Scientist: How does an antibody grip a mostly helical surface where acids and lysines crowd around a few hydrophobic side chains? That is the problem at this site on a STAS/SEC14 domain-containing protein from Hymenobacteraceae.

The target is: MPKTELKKPNGDVFLIAERAPDNSYIHAQWIGIQTLDTVKQGGSLYIEMLEDQPCSRLLNNHKELIGPWDIAQDWIVQYWTPKVMELGLEYMGQVLASGIYGKMSFHQLHQHIGDKFQIKMFEEVAPALEWLLTVDSEKSHLTPTR

The starting Fv is: VH: QVQLTESGPGLVAPSQSLSITCTVSGFSHTNAEAHWVRQPPGKGLEWLVVISKGGKTAYNSALKSRLSISKDNSKSQVFLKMNSLQTDDTAMYYCARRWILGYWGQGTTLTVSS VL: DIELTQSPATLSVTPGDSVSLSCRASQSAYFPGHWYQQKSHESPRLLIKYISTLQSGIPSRFSGSGSGTDFTLSINSVETEDFGMYFCQQQNGDIVTFGGGTKLEIK

Here is the predicted structure of the unmutated complex.
């Protein structure tokens, strides 16, 4: 699966999206300052990827995201979230931004969407991916026999 | 490879109803949104309606009272119905697929004439 | 509903010219900046999505730009196969709106 890069008018990449070869997850890597327009473009690309082929796991990587993006909260809550839930998103491994304002924006979003699908927050990519690949284990969801 | 095929009545009298079918072939395309768009002769594109994967619908507000959309996922079919046809409903009717309308059928012509 | 106004209505050019087609929205949309080409007796074909993302298989002489309510489709060095109608499109919520179209014709 090819990587898809989205660029601002000045040529700066703001999102790299890639489906894992086995379709076990999609990696969305957000880079630099985000605006309402860049969030809309990136979020819409992800929706199209789910339409192309369902994938229940998203590695949402804000490690290189800079600054706040809370201007996009309403769009994500009202339009993006219902769409991706309908298309089969179940698990989001969230890698938090290194900076405080990006972290705060995600914590604010989480207050509105945290009960819509399973979200777990991480400081680093590796543990996020490990959790994401194991979270749907039938062993972890088995109900004890009475 | 995706193919979309519209089928419909061709000629209908005024005040009657339109029923047209879009049949989708190709991998996983029943998972995508389906849209109907029409184009009167020599004019622009007019979006009519969408049905989502989960069956949620939205309609062109000017035409909502006359339109309905449904689907049968087991047959990979999407249906458009339009009531109370008038001569200005004469158009090419297209089925289009995806969130962003990236796949279009060849269209089916509807003529509303007495 | 968001209205899309395209200008000019008709654009007459010679092959090799570079052109820009304008699309203005009455208000900002959730999913703006899509462009379609329709040649005579053909179905519409998606060219540009999300303002500037070129659809696979579309020649690189096509590009898109814009923000907010103003969007532009640019064709660098028009070829004879490019003549036809061009429509902009946006989606706001579940509602889709097309512009009225720009006809690109040979001068």
């Amino acid at each position: 699966m090819p990587k898809t890069e989205l660029k601002k008018p000045n040529g700066d990449v703001f999102l790299i999206a890639e489906r894992a070869p086995d379709n076990s997850y999609i990696h969305a890597q957000w880079i630099g300052i985000q605006t309402l327009d860049t969030v809309k473009q990136g979020g819409s690309l992800y929706i199209e990827m789910l339409e192309d082929q369902p994938c229940s796991r998203l590695l949402n990587n804000h490690k290189e995201l800079i600054g706040p993006w809370d201007i996009a909260q309403d769009w994500i809550v009202q339009y993006w979230t219902p769409k991706v839930m309908e298309l089969g998103l179940e698990y989001m491994g969230q890698v938090l931004a290194s900076g405080i304002y990006g972290k705060m924006s995600f914590h604010q979003l989480h207050q509105h969407i945290g009960d819509k699908f399973q979200i777990k927050m991480f400081e680093e990519v590796a543990p996020a991916l490990e959790w994401l690949l194991t979270v749907d284990s039938e062993k972890s969801h088995l109900t004890p026999t009475r | 490879q995706v193919q979309l095929t519209e089928s419909g009545p061709g000629l209908v009298a005024p005040s009657q109803s339109l029923s047209i079918t879009c049949t989708v072939s190709g991998f996983s395309h029943t998972n995508a949104e389906a849209h109907w768009v029409r184009q009167p002769p020599g004019k622009g594109l007019e979006w009519l309606v969408v049905i989502s994967k989960g069956g949620k619908t939205a309609y062109n507000s000017a035409l909502k009272s006359r339109l309905s959309i449904s689907k049968d996922n087991s047959k990979s079919q999407v249906f458009l119905k339009m009531n109370s046809l008038q001569t200005d409903d004469t158009a090419m009717y297209y089925c289009a697929r995806r969130w962003i309308l990236g796949y279009w059928g060849q269209g089916t012509t509807l003529t509303v004439s007495s | 509903d968001i209205e899309l106004t395209q200008s000019p209505a008709t654009l007459s050019v010679t092959p090799g010219d570079s052109v820009s087609l304008s699309c203005r929205a009455s208000q900002s949309a959730y999913f703006p900046g899509h462009w379609y080409q329709q040649k005579s007796h053909e179905s519409p074909r998606l060219l540009i999505k999300y303002i500037s993302t070129l659809q696979s298989g579309i020649p690189s002489r096509f590009s898109g730009s814009g923000s907010g309510t103003d969007f532009t489709l640019s064709i660098n060095s028009v070829e004879t196969e490019d003549f036809g109608m061009y429509f902009c499109q946006q989606q706001n919520g579940d509602i889709v709106t097309f512009g009225g179209g720009t006809k690109l014709e040979i001068k």

Colleague: All structures and binding outcomes here are computed, not measured. Numbering is sequential along each chain, with antibody residues marked heavy or light and target residues unmarked. Initially, heavy R98 pairs with E51 and D52, light K49 with E48, and heavy E33 and light D94 with K83. Heavy W99 rests against I47.

Scientist: What comes of light Y to F at position 30, with light D to E at position 94?

Colleague: The variant ranks about level, so the start remains the working design. Light F30 still lies against Y79 and meets W75 through a backbone hydrogen bond. The longer acid keeps the salt bridge to K83.

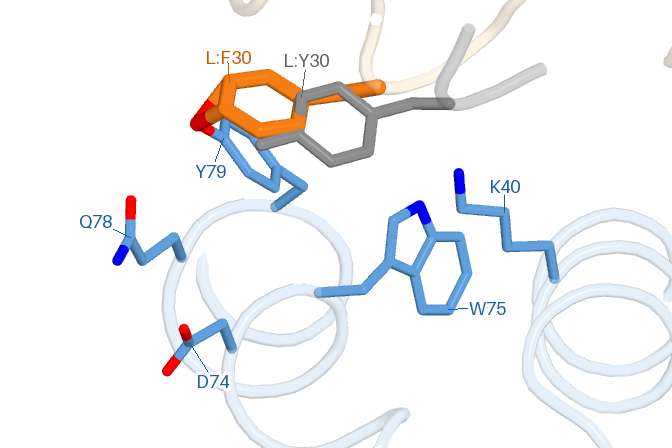
Light Y to F at position 30 is shown near W75 and Y79, with the old side chain gray, the new orange and target residues blue. Here and below, any dashes link polar atoms that lie close in one sampled model; some don't hold up in repeat predictions, and the text doesn't count them.

Scientist: And heavy W to F at position 99, with light Y to H at position 50?

Colleague: Predicted affinity is higher, and both swaps carry forward. Heavy F99 keeps I47 and adds S44 and K83, while light H50 trades E48 for Q41. The smaller heavy-chain ring may fit better, though either swap could be responsible.

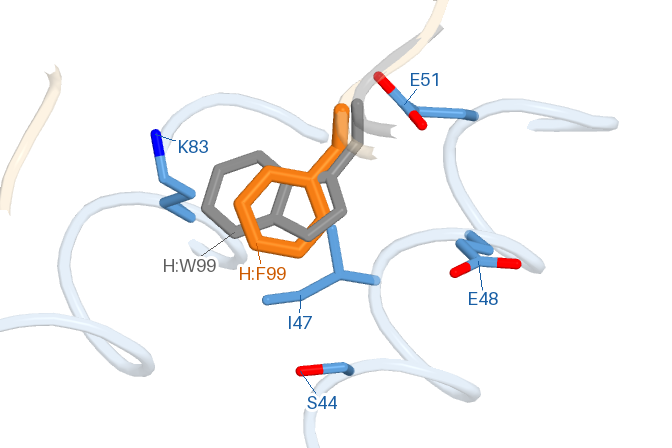
Heavy W to F at position 99 appears with S44, I47 and K83.

Scientist: What about heavy S to H at position 52, with light K to F at position 49?

Colleague: That is a large predicted loss. Heavy H52 lacks the serine's hydrogen bond to E86, and light F49 touches E48 but cannot pair with its charge. Light D94 also loses its bridge to K83. The missing polar links probably explain the drop.

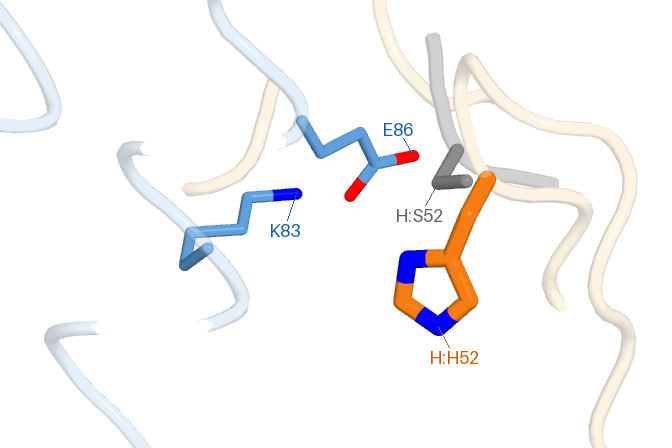
Heavy S to H at position 52 appears with K83 and E86.

Scientist: Heavy F to R at position 27, with heavy K to V at position 53?

Colleague: This ranks higher and becomes the working design. Heavy position 27 has no lasting contact either way, and heavy V53 leans on L87 as the lysine did. Light F31 gains K83 while heavy R98 loses a bridge to E48, so the contacts offer no clear explanation.

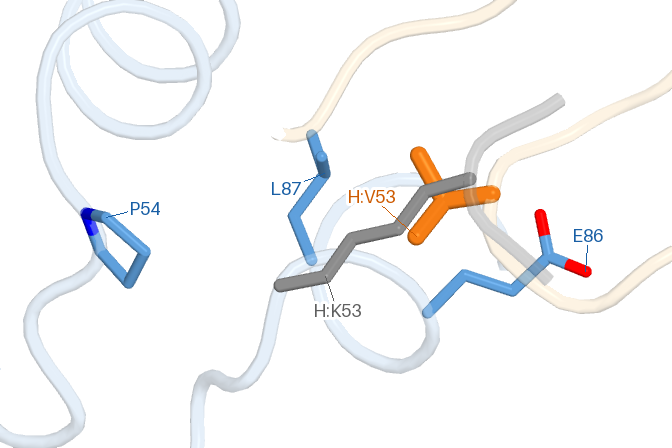
Heavy K to V at position 53 appears with E86 and L87.

Scientist: How about heavy T to W at position 30, with heavy F to S at position 99?

Colleague: It underperforms in silico. Heavy W30 gains a hydrogen bond to the E51 backbone, and heavy S99 adds its own to E51, but the ring's contact with I47 and K83 disappears. The new bonds apparently cannot replace that nonpolar cover.

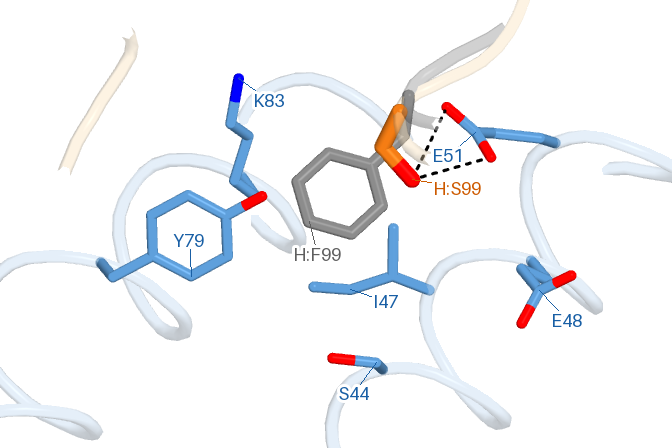
Heavy F to S at position 99 appears with I47, E51 and K83.

Scientist: Heavy F to M at position 99, with light Y to G at position 30?

Colleague: A predicted gain, and both swaps stay. Flexible, nonpolar heavy M99 preserves the contacts with I47 and K83. Light G30 gives up ring contacts with W75 and Y79 but keeps a backbone hydrogen bond to W75, suggesting that ring is dispensable.

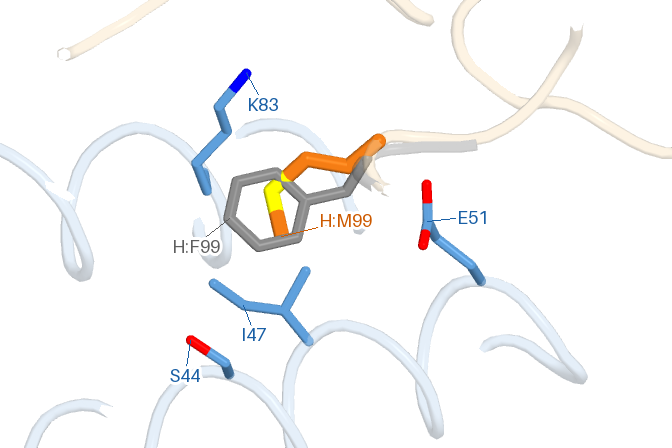
Heavy F to M at position 99 appears with I47 and K83.

Scientist: What follows from heavy R to S at position 98, with light K to T at position 49?

Colleague: Predicted affinity is lower. Heavy position 98 loses its salt bridge to D52, and light position 49 its bridge to E48. Short, neutral side chains seem poorly matched to this acidic stretch.

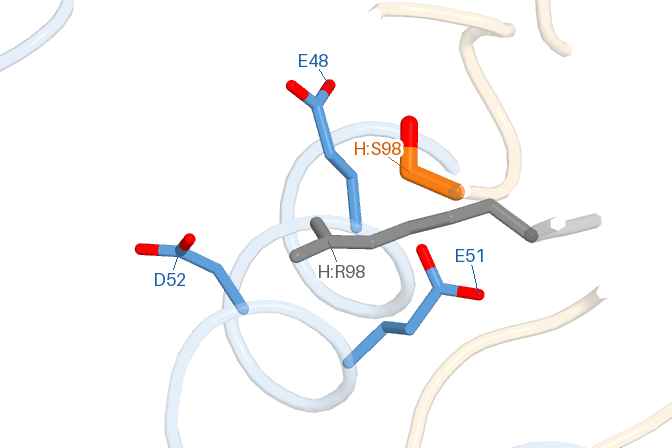
Heavy R to S at position 98 appears with E48, E51 and D52.

Scientist: And heavy R to L at position 98, with light G to I at position 30?

Colleague: It is far inferior by the score. Leucine cannot reproduce the arginine's pairing with D52, but the modelled complex is too uncertain to reveal new contacts or assign blame.

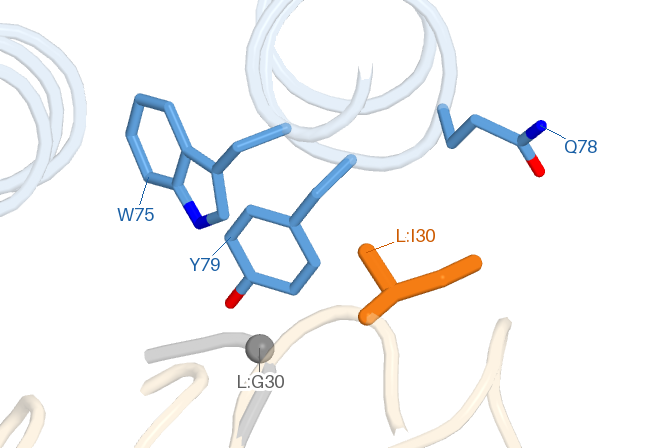
Light G to I at position 30 appears with W75 and Y79.

Scientist: What about heavy I to L at position 100, light A to G at position 29 and light H to Y at position 50?

Colleague: This outperforms the working design in silico and replaces it. The restored light Y50 lies along Q41, S44 and L45. It hydrogen-bonds to E48, as the histidine does by this stage, and also to the backbone of S44 and L45. Light G29 retains a backbone bond to K40, while heavy L100 eases away from E48. The tyrosine plausibly helps, but its effect is not isolated, and an earlier gain comes with its removal.

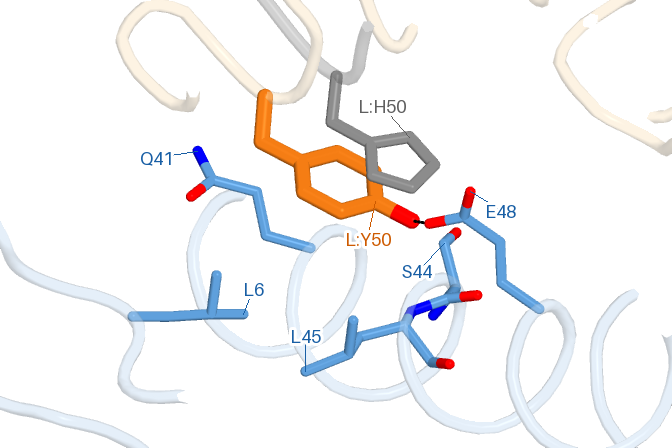
Light H to Y at position 50 appears with Q41, S44, L45 and E48.

Scientist: Heavy M to Y at position 99, with heavy G to S at position 102?

Colleague: The variant ranks lower. Heavy Y99 keeps the methionine's contacts with S44, I47 and Y79, adding K83 and a hydrogen bond to S44. Heavy position 102 stays clear of the target. These contacts do not explain the loss.

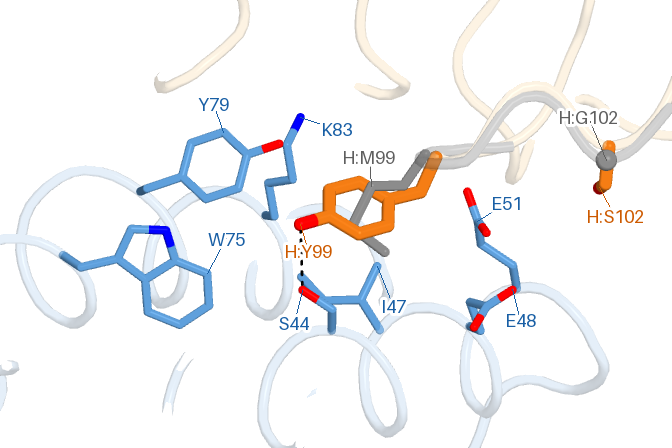
Heavy M to Y at position 99 and G to S at position 102 appear with S44, I47 and Y79.

Scientist: Take heavy A to K at position 32, heavy R to G at position 98 and heavy M to Y at position 99.

Colleague: Predicted affinity is much lower. Heavy K32 reaches E51, which the alanine only grazes, and takes over the D52 salt bridge from the missing arginine. Heavy Y99 again bonds to S44. Relocating the charge seems insufficient in this combination.

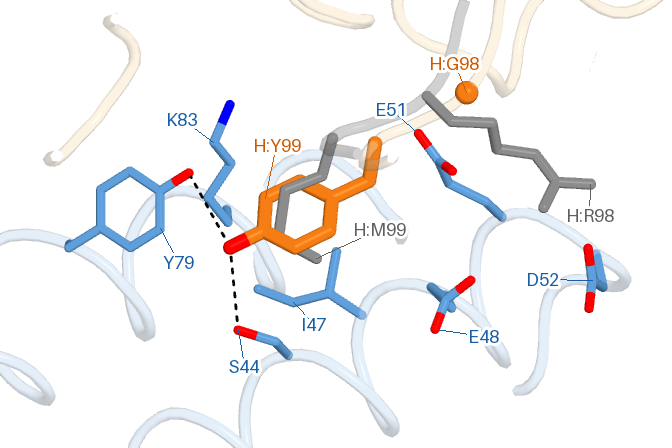
Heavy M to Y at position 99 and R to G at position 98 appear with S44, E51 and D52.

Scientist: And just heavy A to K at position 32 with heavy M to Y at position 99?

Colleague: Another large predicted loss, even with heavy R98 present. Heavy K32 meets E51 without bridging to D52, and heavy Y99 bonds to S44 and Y79. Light G30 loses a backbone bond to K40, so the added bulk may shift the fit.

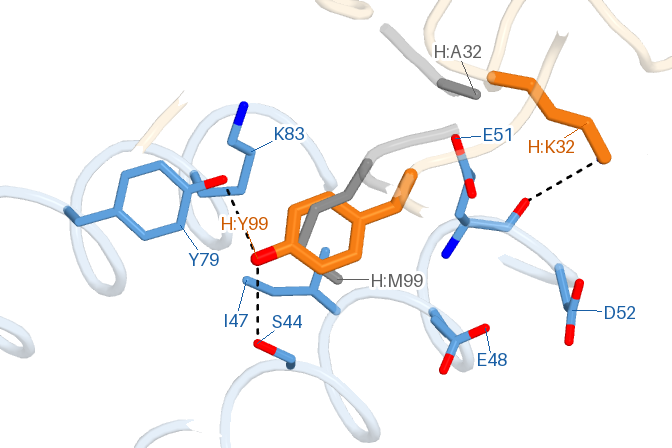
Heavy M to Y at position 99 and A to K at position 32 appear with S44, E51 and Y79.

Scientist: Heavy R to G at position 98, with heavy M to Y at position 99?

Colleague: It underperforms in silico, though less severely than with heavy K32 included, which suggests the lysine carries its own cost. The D52 bridge vanishes, and the tyrosine's bond to S44 apparently does not compensate.

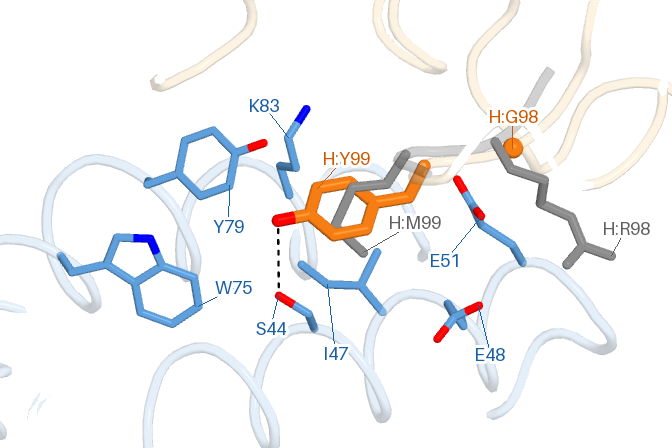
Heavy M to Y at position 99 and R to G at position 98 appear with S44, E51 and K83.

Scientist: What of heavy M to Y at position 99, with light S to N at position 52?

Colleague: That is inferior by the score. Light N52 only brushes K7 and K8, where the serine has no lasting contact. Heavy Y99 adds E48 and the S44 bond, again without evident benefit.

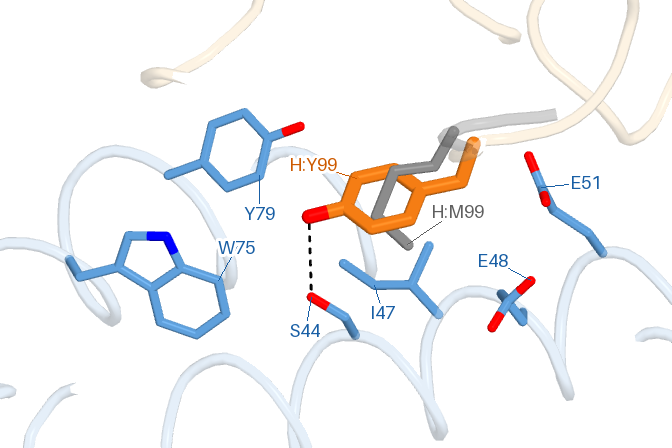
Heavy M to Y at position 99 appears with S44, I47 and E48.

Scientist: Heavy S to T at position 52, with heavy M to Y at position 99?

Colleague: It ranks lower. Heavy T52 preserves the hydrogen bond to E86, so suspicion falls on heavy Y99, although that swap never occurs alone. Despite bonding to S44, its hydroxyl may be costly to bury.

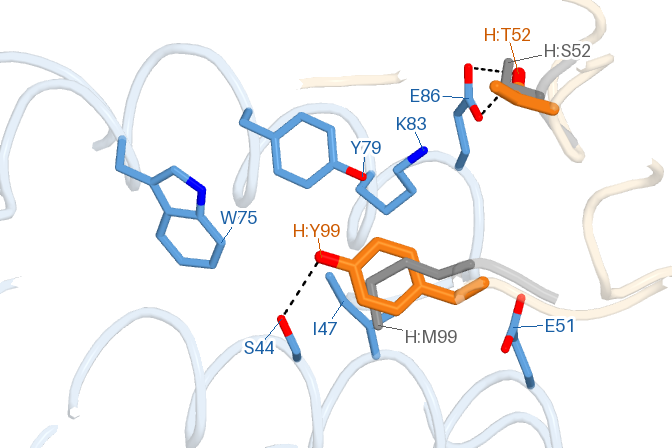
Heavy M to Y at position 99 and S to T at position 52 appear with S44 and E86.

Scientist: And heavy A to K at position 32, with light S to N at position 52?

Colleague: A predicted loss. Heavy K32 gains a hydrogen bond to the E51 backbone, and light N52 to that of K7. Perhaps the lysine sheds water without enough in return, but the contacts do not settle it.

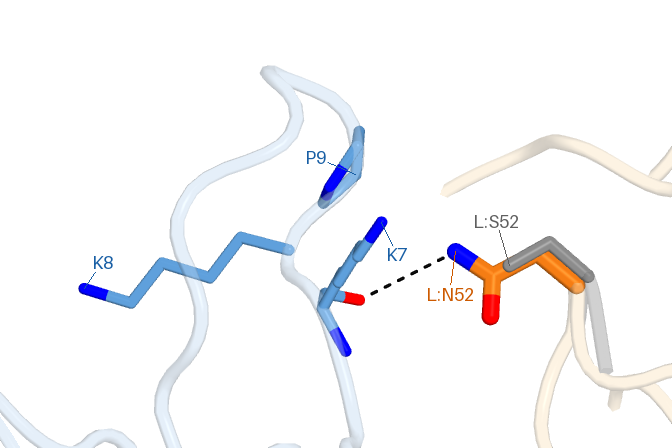
Light S to N at position 52 appears with K7, K8 and P9.

Scientist: Which design ranks highest overall?

Colleague: The one carrying heavy R27, V53, M99 and L100 with light G29 and G30, and tyrosine back at light position 50. Its predicted affinity is far higher than the start's, and its interface is modelled with confidence.

Its sequence is: VH: QVQLTESGPGLVAPSQSLSITCTVSGRSHTNAEAHWVRQPPGKGLEWLVVISVGGKTAYNSALKSRLSISKDNSKSQVFLKMNSLQTDDTAMYYCARRMLLGYWGQGTTLTVSS VL: DIELTQSPATLSVTPGDSVSLSCRASQSGGFPGHWYQQKSHESPRLLIKYISTLQSGIPSRFSGSGSGTDFTLSINSVETEDFGMYFCQQQNGDIVTFGGGTKLEIK

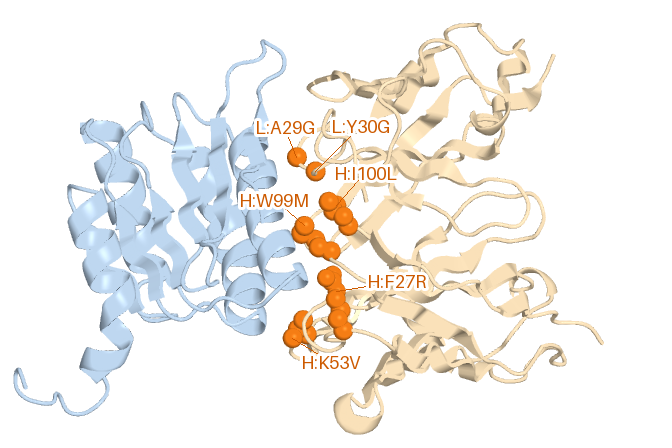
The final complex shows the target in pale blue and the binder in pale orange, with side chains that differ from the start as orange spheres.

Scientist: What does this target want from a binder?

Colleague: The predictions favor complementary charges around a nonpolar contact: heavy R98 at D52, light K49 at E48, heavy K56 at E86, and heavy E33 and light D94 at K83. They favor methionine at heavy position 99 against I47 and Y79, and a small hydroxyl side chain at heavy position 52 for E86. Light F31 and Y50 supply rings along Q41 and S44, while glycine suffices at light positions 29 and 30, which hold K40 through their backbones.

Because the swaps come in groups, individual preferences remain inferences. Still, the predictions argue against removing the positive charge at heavy position 98 or light position 49, against serine or tyrosine at heavy position 99, and against lysine at heavy position 32. Extra hydrogen bonds alone do not reliably bring a predicted gain.